# Fitting a helical minibinder to a flavin reductase-like domain

A glutamate sits where a loop runs into a short helix on our target, a bacterial flavin reductase-like domain-containing protein. Around it lie exposed backbone, a small hydrophobic patch and several more acidic side chains. Every structure and binding effect described here is a computational prediction, not a measurement.

The target sequence is: MPEQGSQSGAQQASQDAQRHLAASVRHALENLRAEAFVMTAAFDGARSGMRVLSAQLCSIEPLLVCVATRKGHVVEPLIRDSRCFALCAVAETDRLVLRKFPKDDSGGEDDPFDAIAVQTLRTGAPVIAKSQMAFDCEVVRHFDLEADHELYIGLVVDGRAPDPPASAPDAPATPEP

The starting binder, 70 residues long, is: SGWDNYYRTAKNLFDKLKKKYPDDPEIDELRRDLKELGRILNDPDVSAEEKYKAFDALVRKMFKFAKARK

Predicted complex (target, then binder):
């Protein structure tokens, strides 16, 4: 098998290079997204939310988002019973909201939205009013990864986009509209 | 499997409710329900679906408890 010898040498060099870069690559992947996303849901008079590990666009038509969520949070029954959720992008500087939804949240808060302004869009899932943008979703798929997190695929049925830039890129001296 | 996170979550919610309403007689019922959830989640003969339903039922009961006292 003559071509295997050549490929074995090249494959070993590539594997060694990848192993040498593993720490920097891991760091880059962990920082792919800087925004904090809070996944929220409501059902039968209860509401909750969780800061998620990651969220990303995973289809343009239909418009789908993929969300990686920690298993066993109290929001999980609310999402599964309502079959809906909202995904709220919260500024890294919003200390009140981020304190209510920390990364290590174990889900012990019975109403984390107390003192936080909330609105609803199409699904009834609570949308954090101060969020920079929000996506109101119906659950299409739910995958158990046999890991500490699971995936939800949401069809985006409503949303609130951030305001567009007010002026041309050469930044006028006058204030925004 | 990863049922430890489910129990820990239920226990954390219970602990907060017990701290808020320590003398409420329904706290003793919730304590017994939490102990039963722990047993169910550790039973290898209970299906994942039944384990999840037990978690869901207790979380929903605790949410109703909290809402009624708000």
């Amino acid at each position: 098998m003559p071509e295997q010898g050549s490929q074995s040498g090249a494959q070993q060099a590539s594997q060694d290079a990848q192993r040498h870069l593993a720490a920097s690559v891991r760091h880059a992947l962990e920082n792919l997204r800087a925004e904090a996303f809070v996944m929220t849901a409501a059902f039968d008079g209860a509401r909750s939310g969780m800061r998620v590990l990651s969220a990303q666009l995973c289809s343009i038509e239909p418009l789908l988002v993929c969300v990686a969520t920690r298993k066993g949070h109290v929001v999980e029954p609310l999402i599964r019973d309502s079959r809906c959720f909202a995904l709220c992008a919260v500024a890294e500087t919003d200390r009140l909201v981020l304190r209510k939804f920390p990364k290590d949240d174990s889900g012990g808060e019975d109403d984390p939205f107390d003192a936080i302004a909330v609105q609803t869009l199409r699904t009834g899932a609570p949308v954090i009013a101060k969020s920079q943008m929000a996506f109101d979703c119906e659950v299409v798929r739910h995958f158990d990864l046999e890991a500490d997190h699971e995936l939800y695929i949401g069809l985006v049925v409503d949303g609130r986009a951030p305001d567009p830039p007010a002026s041309a890129p050469d930044a006028p001296a006058t204030p925004e509209p | 499997s990863g049922w430890d996170n489910y129990y820990r979550t239920a226990k954390n919610l219970f602990d907060k409710l017990k701290k808020k309403y320590p003398d409420d007689p329904e706290i003793d019922e919730l304590r017994r329900d939490l102990k039963e959830l722990g047993r169910i989640l550790n039973d290898p003969d209970v299906s994942a679906e039944e384990k999840y339903k037990a978690f869901d039922a207790l979380v929903r009961k605790m949410f109703k408890f909290a809402k009624a006292r708000k």

That glutamate is Glu76, and the binder approaches it with helices 1 and 3. Each trial makes one swap in the parent, the best design up to that point.

## The acidic loop around target Asp110

The first trial is Ala66Val, late in binder helix 3, where the alanine rests against target Asp110. As a result of the swap, predicted affinity decreases sharply. Valine finds no lasting contact, and binder Leu13 also leaves Asp110. A branched side chain probably fits this spot poorly, so alanine stays.

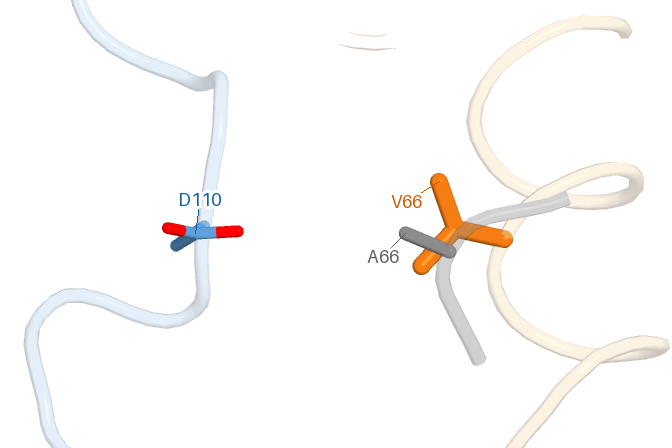
Ala66Val beside target Asp110, with the old side chain in gray, the new one in orange and target residues in blue. These views use one predicted model apiece and draw its polar contacts as dashes; the text follows the consensus of the predictions, so the two can differ.

Next Leu17Thr is examined, in binder helix 1, where the leucine also leans on Asp110. Modelled binding is diminished, and the swap is dropped. Threonine makes no stable contact with the target, perhaps because it is too short or because its β-branch suits a helix less well.

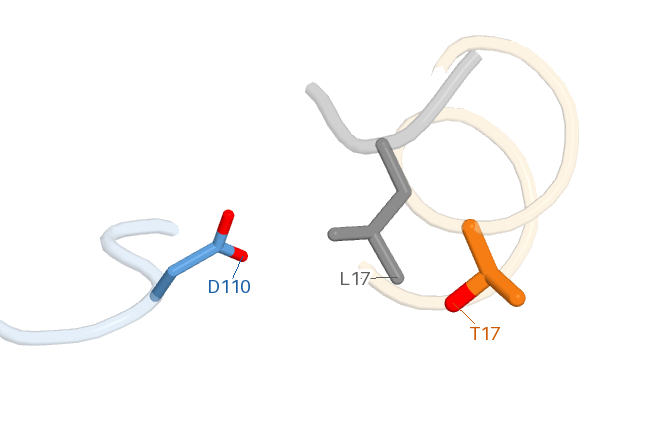
Leu17Thr beside target Asp110.

Lys16Gln replaces the neighboring binder lysine, which forms a salt bridge with target Glu109. With it, the binder is predicted to bind much less tightly, and lysine is kept. No reliable placement emerges for this variant, so there are no new contacts to read. Losing a positive charge beside an acidic loop is a plausible cause.

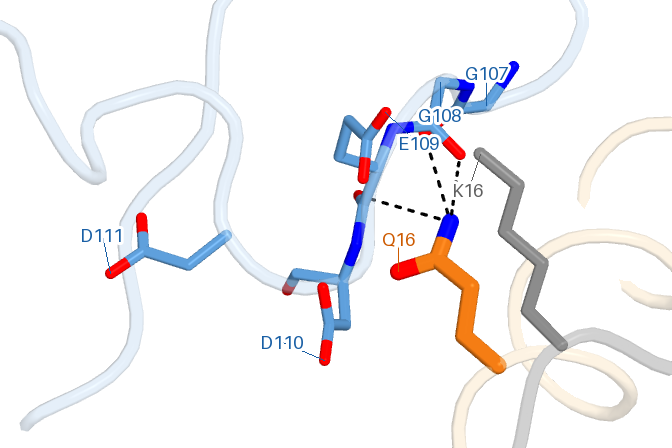
Lys16Gln with the target stretch from Gly107 to Asp111.

## Binder helix 2

Asn42Asp changes a binder residue with no regular partner on the target. After this swap, computed affinity holds about level, and the parent stands. The aspartate only grazes target Met1 and Pro2, so the position is probably too peripheral to matter much.

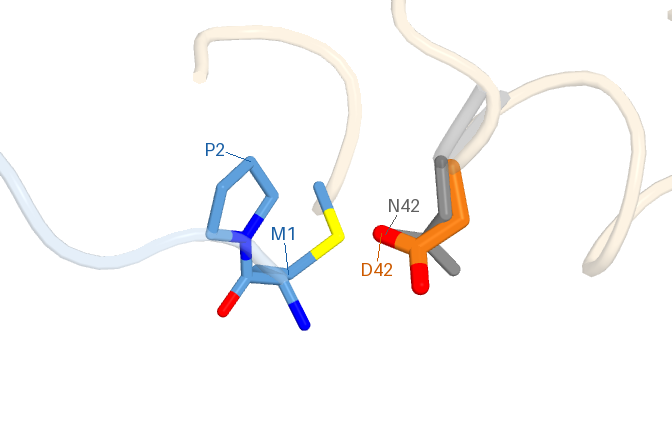
Asn42Asp with target Met1 and Pro2.

## The hydrophobic patch and its flanking loops

Phe55Tyr adds a hydroxyl to a ring in binder helix 3 that lies against target Pro77. Predicted binding is greatly diminished by it, and phenylalanine stays. The tyrosine keeps Pro77 and even hydrogen-bonds to the backbone of target Gly72 and His73, so the contacts do not explain the loss. Burying the hydroxyl may cost more than those bonds repay.

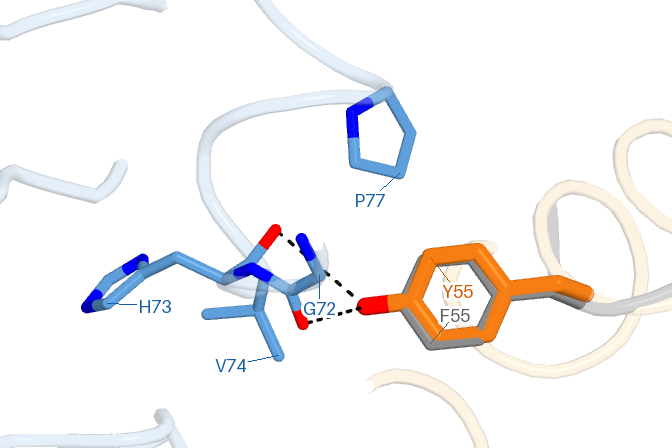
Phe55Tyr with target Gly72, His73, Val74 and Pro77.

Leu17Val returns to the binder leucine that touches target Asp110. With valine, the binder appears in the model to bind less tightly, and the parent is retained. The new side chain merely brushes target Glu109. Since valine is nonpolar, threonine's hydroxyl is unlikely to have been the whole problem earlier.

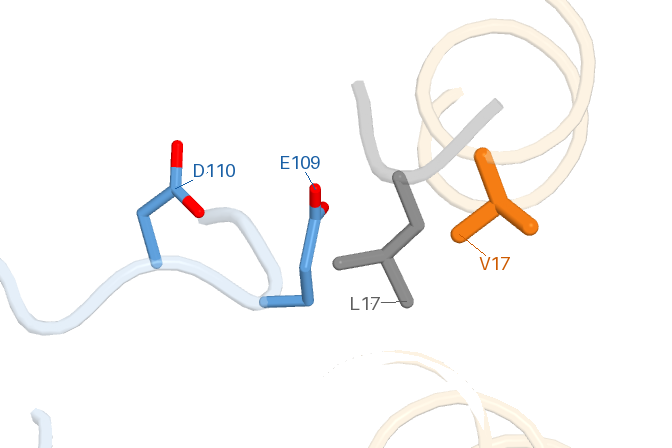
Leu17Val with target Glu109 and Asp110.

Phe63Trp enlarges a binder ring nestled among target Ala46, Val74, Leu78 and Asp110. As a result, predicted affinity decreases, and the swap is set aside. Tryptophan keeps the three hydrophobic partners but loses Asp110, while binder Thr9 shifts its packing toward target Ser106. The bulkier ring may be nudging helix 1 out of place.

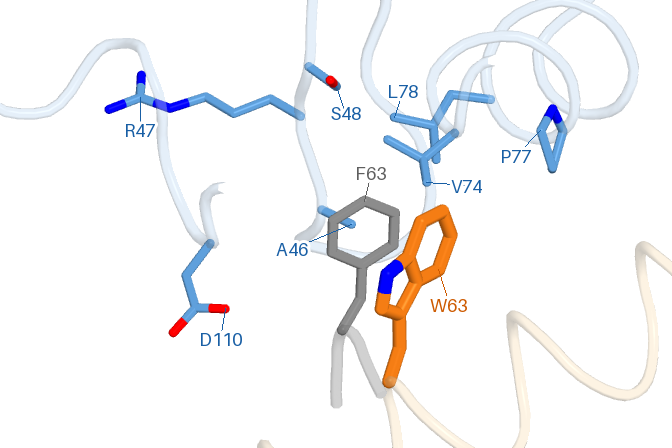
Phe63Trp among target residues including Ala46, Val74, Leu78 and Asp110.

Here Leu17Ile is examined, exchanging the binder leucine against target Asp110 for its isomer. Computed binding is diminished, so leucine remains. Isoleucine holds no steady contact despite being the same size. Threonine, valine and isoleucine all branch at the β-carbon, which points to shape or helix preference as their shared difficulty.

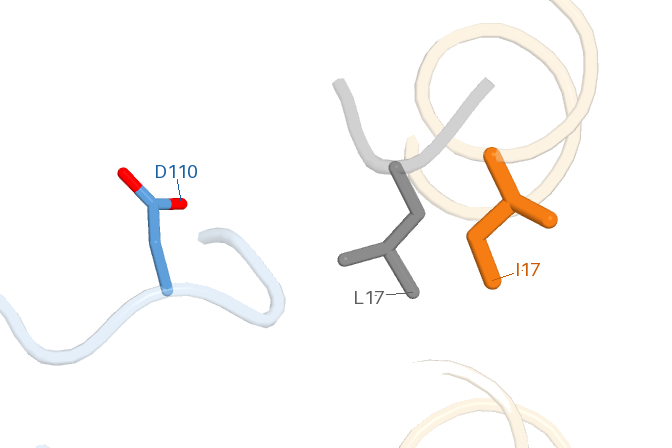
Leu17Ile beside target Asp110.

## The target helix from Glu76 to Asp81

Asp56Tyr replaces an aspartate in binder helix 3 that sits close to another negative charge, target Asp81. With this swap, the binder is predicted to bind more tightly, and the variant becomes the parent. Tyrosine hydrogen-bonds to target Glu76 and lies across Glu76, Pro77 and Arg80. The whole binder also shifts: its Tyr6 gains a hydrogen bond to target Glu150, and its Ser1 backbone gains one to target Lys71. Relief of repulsion, added packing and the new seating could all contribute.

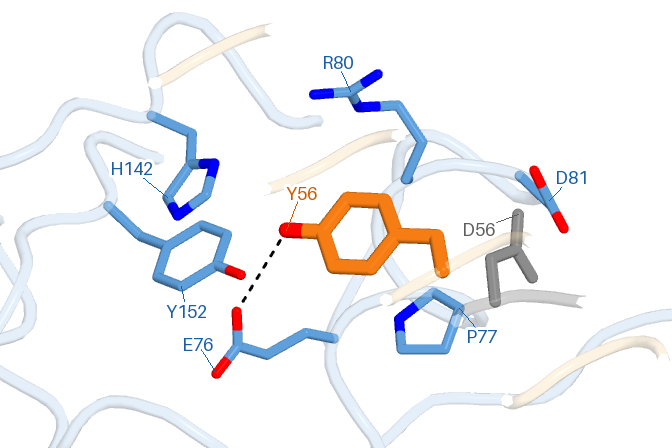
Asp56Tyr with target residues including Glu76, Pro77, Arg80 and Asp81.

Phe63Arg is made in this parent, where the binder's phenylalanine touches target Ala46, Val74 and Glu109. As a result of the swap, predicted affinity increases substantially, and Arg63 is carried forward with Tyr56. Arginine runs along target Ala46 and Leu78 and hydrogen-bonds to the Val74 backbone. Farther off, binder Trp3 settles against target Lys71 and Asp144. A long, flexible chain with a polar tip probably suits this site because it can both cover hydrophobic surface and reach the backbone.

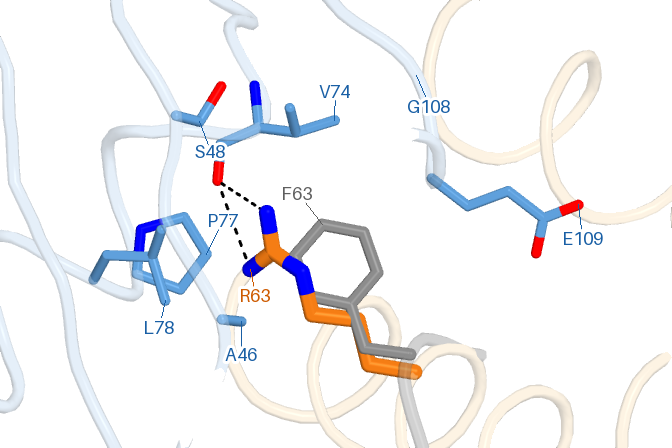
Phe63Arg among target residues including Ala46, Val74, Leu78 and Glu109.

## Along binder helix 1

Here Ser1Val is examined, at the binder terminus whose backbone bonds to target Lys71. Modelled binding is essentially unaffected, and serine stays. Valine preserves that bond and adds contact with target Glu146 and Ala147, but packing at a presumably mobile chain end seems to be worth little.

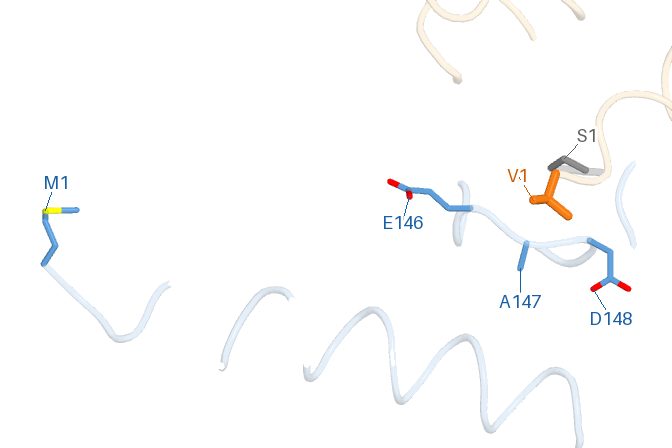
Ser1Val with target Met1, Glu146, Ala147 and Asp148.

Arg8Lys alters a positive binder residue lying near the similarly charged target Arg70. With lysine, the binder is predicted to bind about as tightly, so the parent is unchanged. The lysine avoids Arg70 but finds no partner, suggesting that the repulsion was mild.

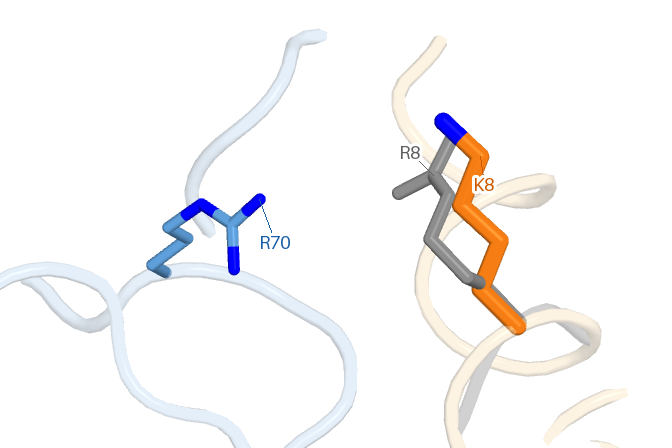
Arg8Lys beside target Arg70.

Leu17Arg replaces a binder leucine that, in the current pose, only skims target Glu109. Following the swap, computed affinity roughly holds, and leucine is kept. Arginine forms a salt bridge with Glu109, but binder Asn5 loses its bond to the target Lys71 backbone and binder Leu13 leaves target Gly108. These changes may cancel. Tolerance of arginine also fits the β-branching idea, although the parent now differs.

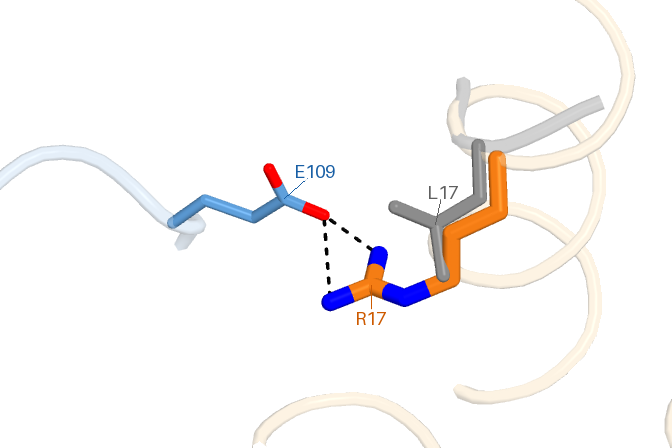
Leu17Arg beside target Glu109.

Now Tyr6Arg is examined. The binder's tyrosine lies against target Lys71, Gly72 and Glu76, and hydrogen-bonds to Glu76 and Glu150. Predicted binding is severely diminished by the swap, which is discarded. Arginine forms salt bridges with both glutamates, but it brings positive charge close to Lys71, and binder Ser1 and Trp3 lose their hold on that lysine. A neutral ring probably serves this mixture of charges better.

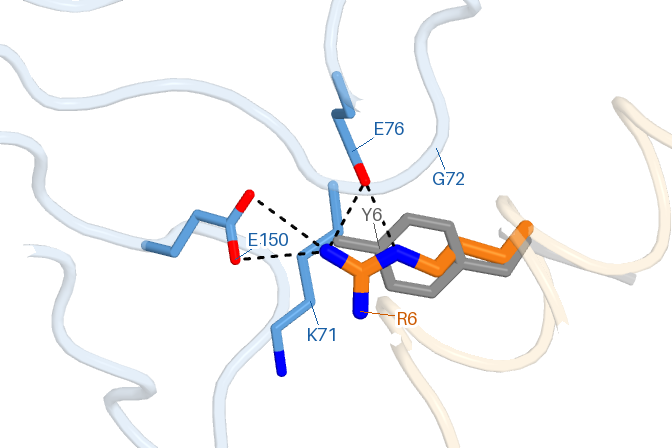
Tyr6Arg with target Lys71, Gly72, Glu76 and Glu150.

## Along binder helix 3

Arg63Asn shortens the binder side chain that spans target Ala46, Leu78 and the Val74 backbone. With asparagine, the binder appears in the model to bind less tightly, and arginine stays. Asparagine keeps none of these contacts, so polarity without reach seems insufficient.

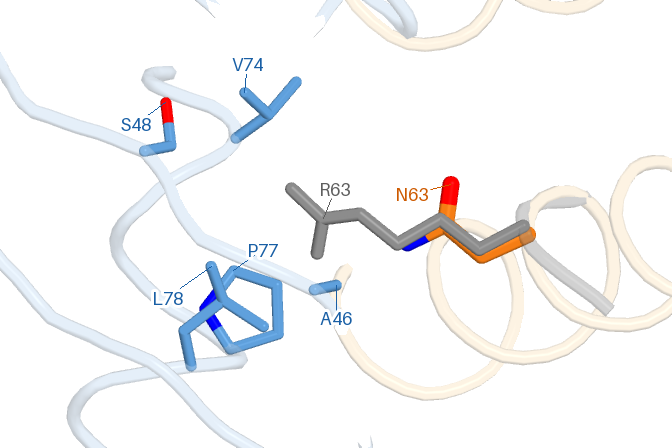
Arg63Asn among target residues including Ala46, Val74 and Leu78.

Ala48Glu changes a small binder residue resting on target Asp144. As a result, predicted affinity decreases, and alanine is retained. Glutamate still touches Asp144 but sets one carboxylate beside another, and binder Trp3 loses its contact there. Repulsion is the likely reason.

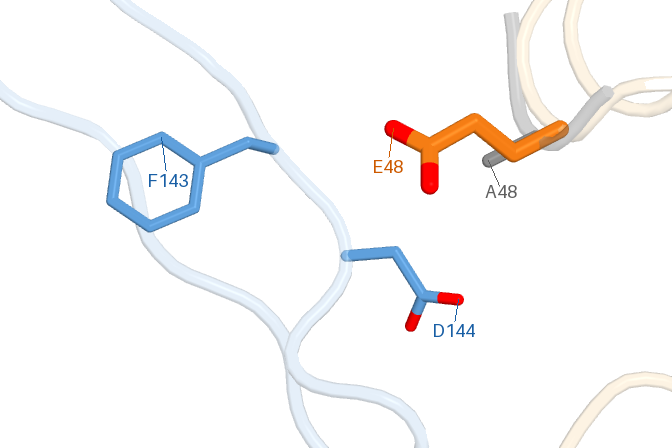
Ala48Glu with target Phe143 and Asp144.

## The whole interface

The best design is Asp56Tyr/Phe63Arg, predicted to bind far better than the start and with a confidently modelled interface. Its sequence is: SGWDNYYRTAKNLFDKLKKKYPDDPEIDELRRDLKELGRILNDPDVSAEEKYKAFYALVRKMRKFAKARK

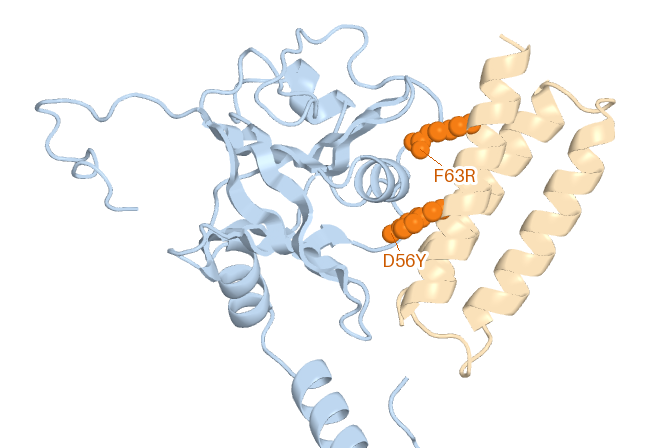
The final complex, with the target in pale blue, the binder in pale orange and the Asp56Tyr/Phe63Arg side chains as orange spheres.

The predictions favor tyrosines at binder positions 6 and 56, each combining packing with a hydrogen bond to target Glu76. At position 63 they favor arginine, long enough to cross the hydrophobic patch and bond to the target backbone. Binder Tyr52 against target His142 and Glu150, and salt bridges from binder Glu49 and Arg60 to target Arg80 and Asp81 respectively, support this core, though no swap tests them.

In the starting pose, the predictions also prefer the binder's Lys16, Phe55 and small Ala66, and disfavor β-branched residues at 17. They argue against acids at binder positions 48 and 56, which face target aspartates, against arginine at 6, and against bulky tryptophan or short asparagine at 63. An added hydrogen bond or salt bridge is not enough by itself: the favored side chains also match the shape and charge of their surroundings.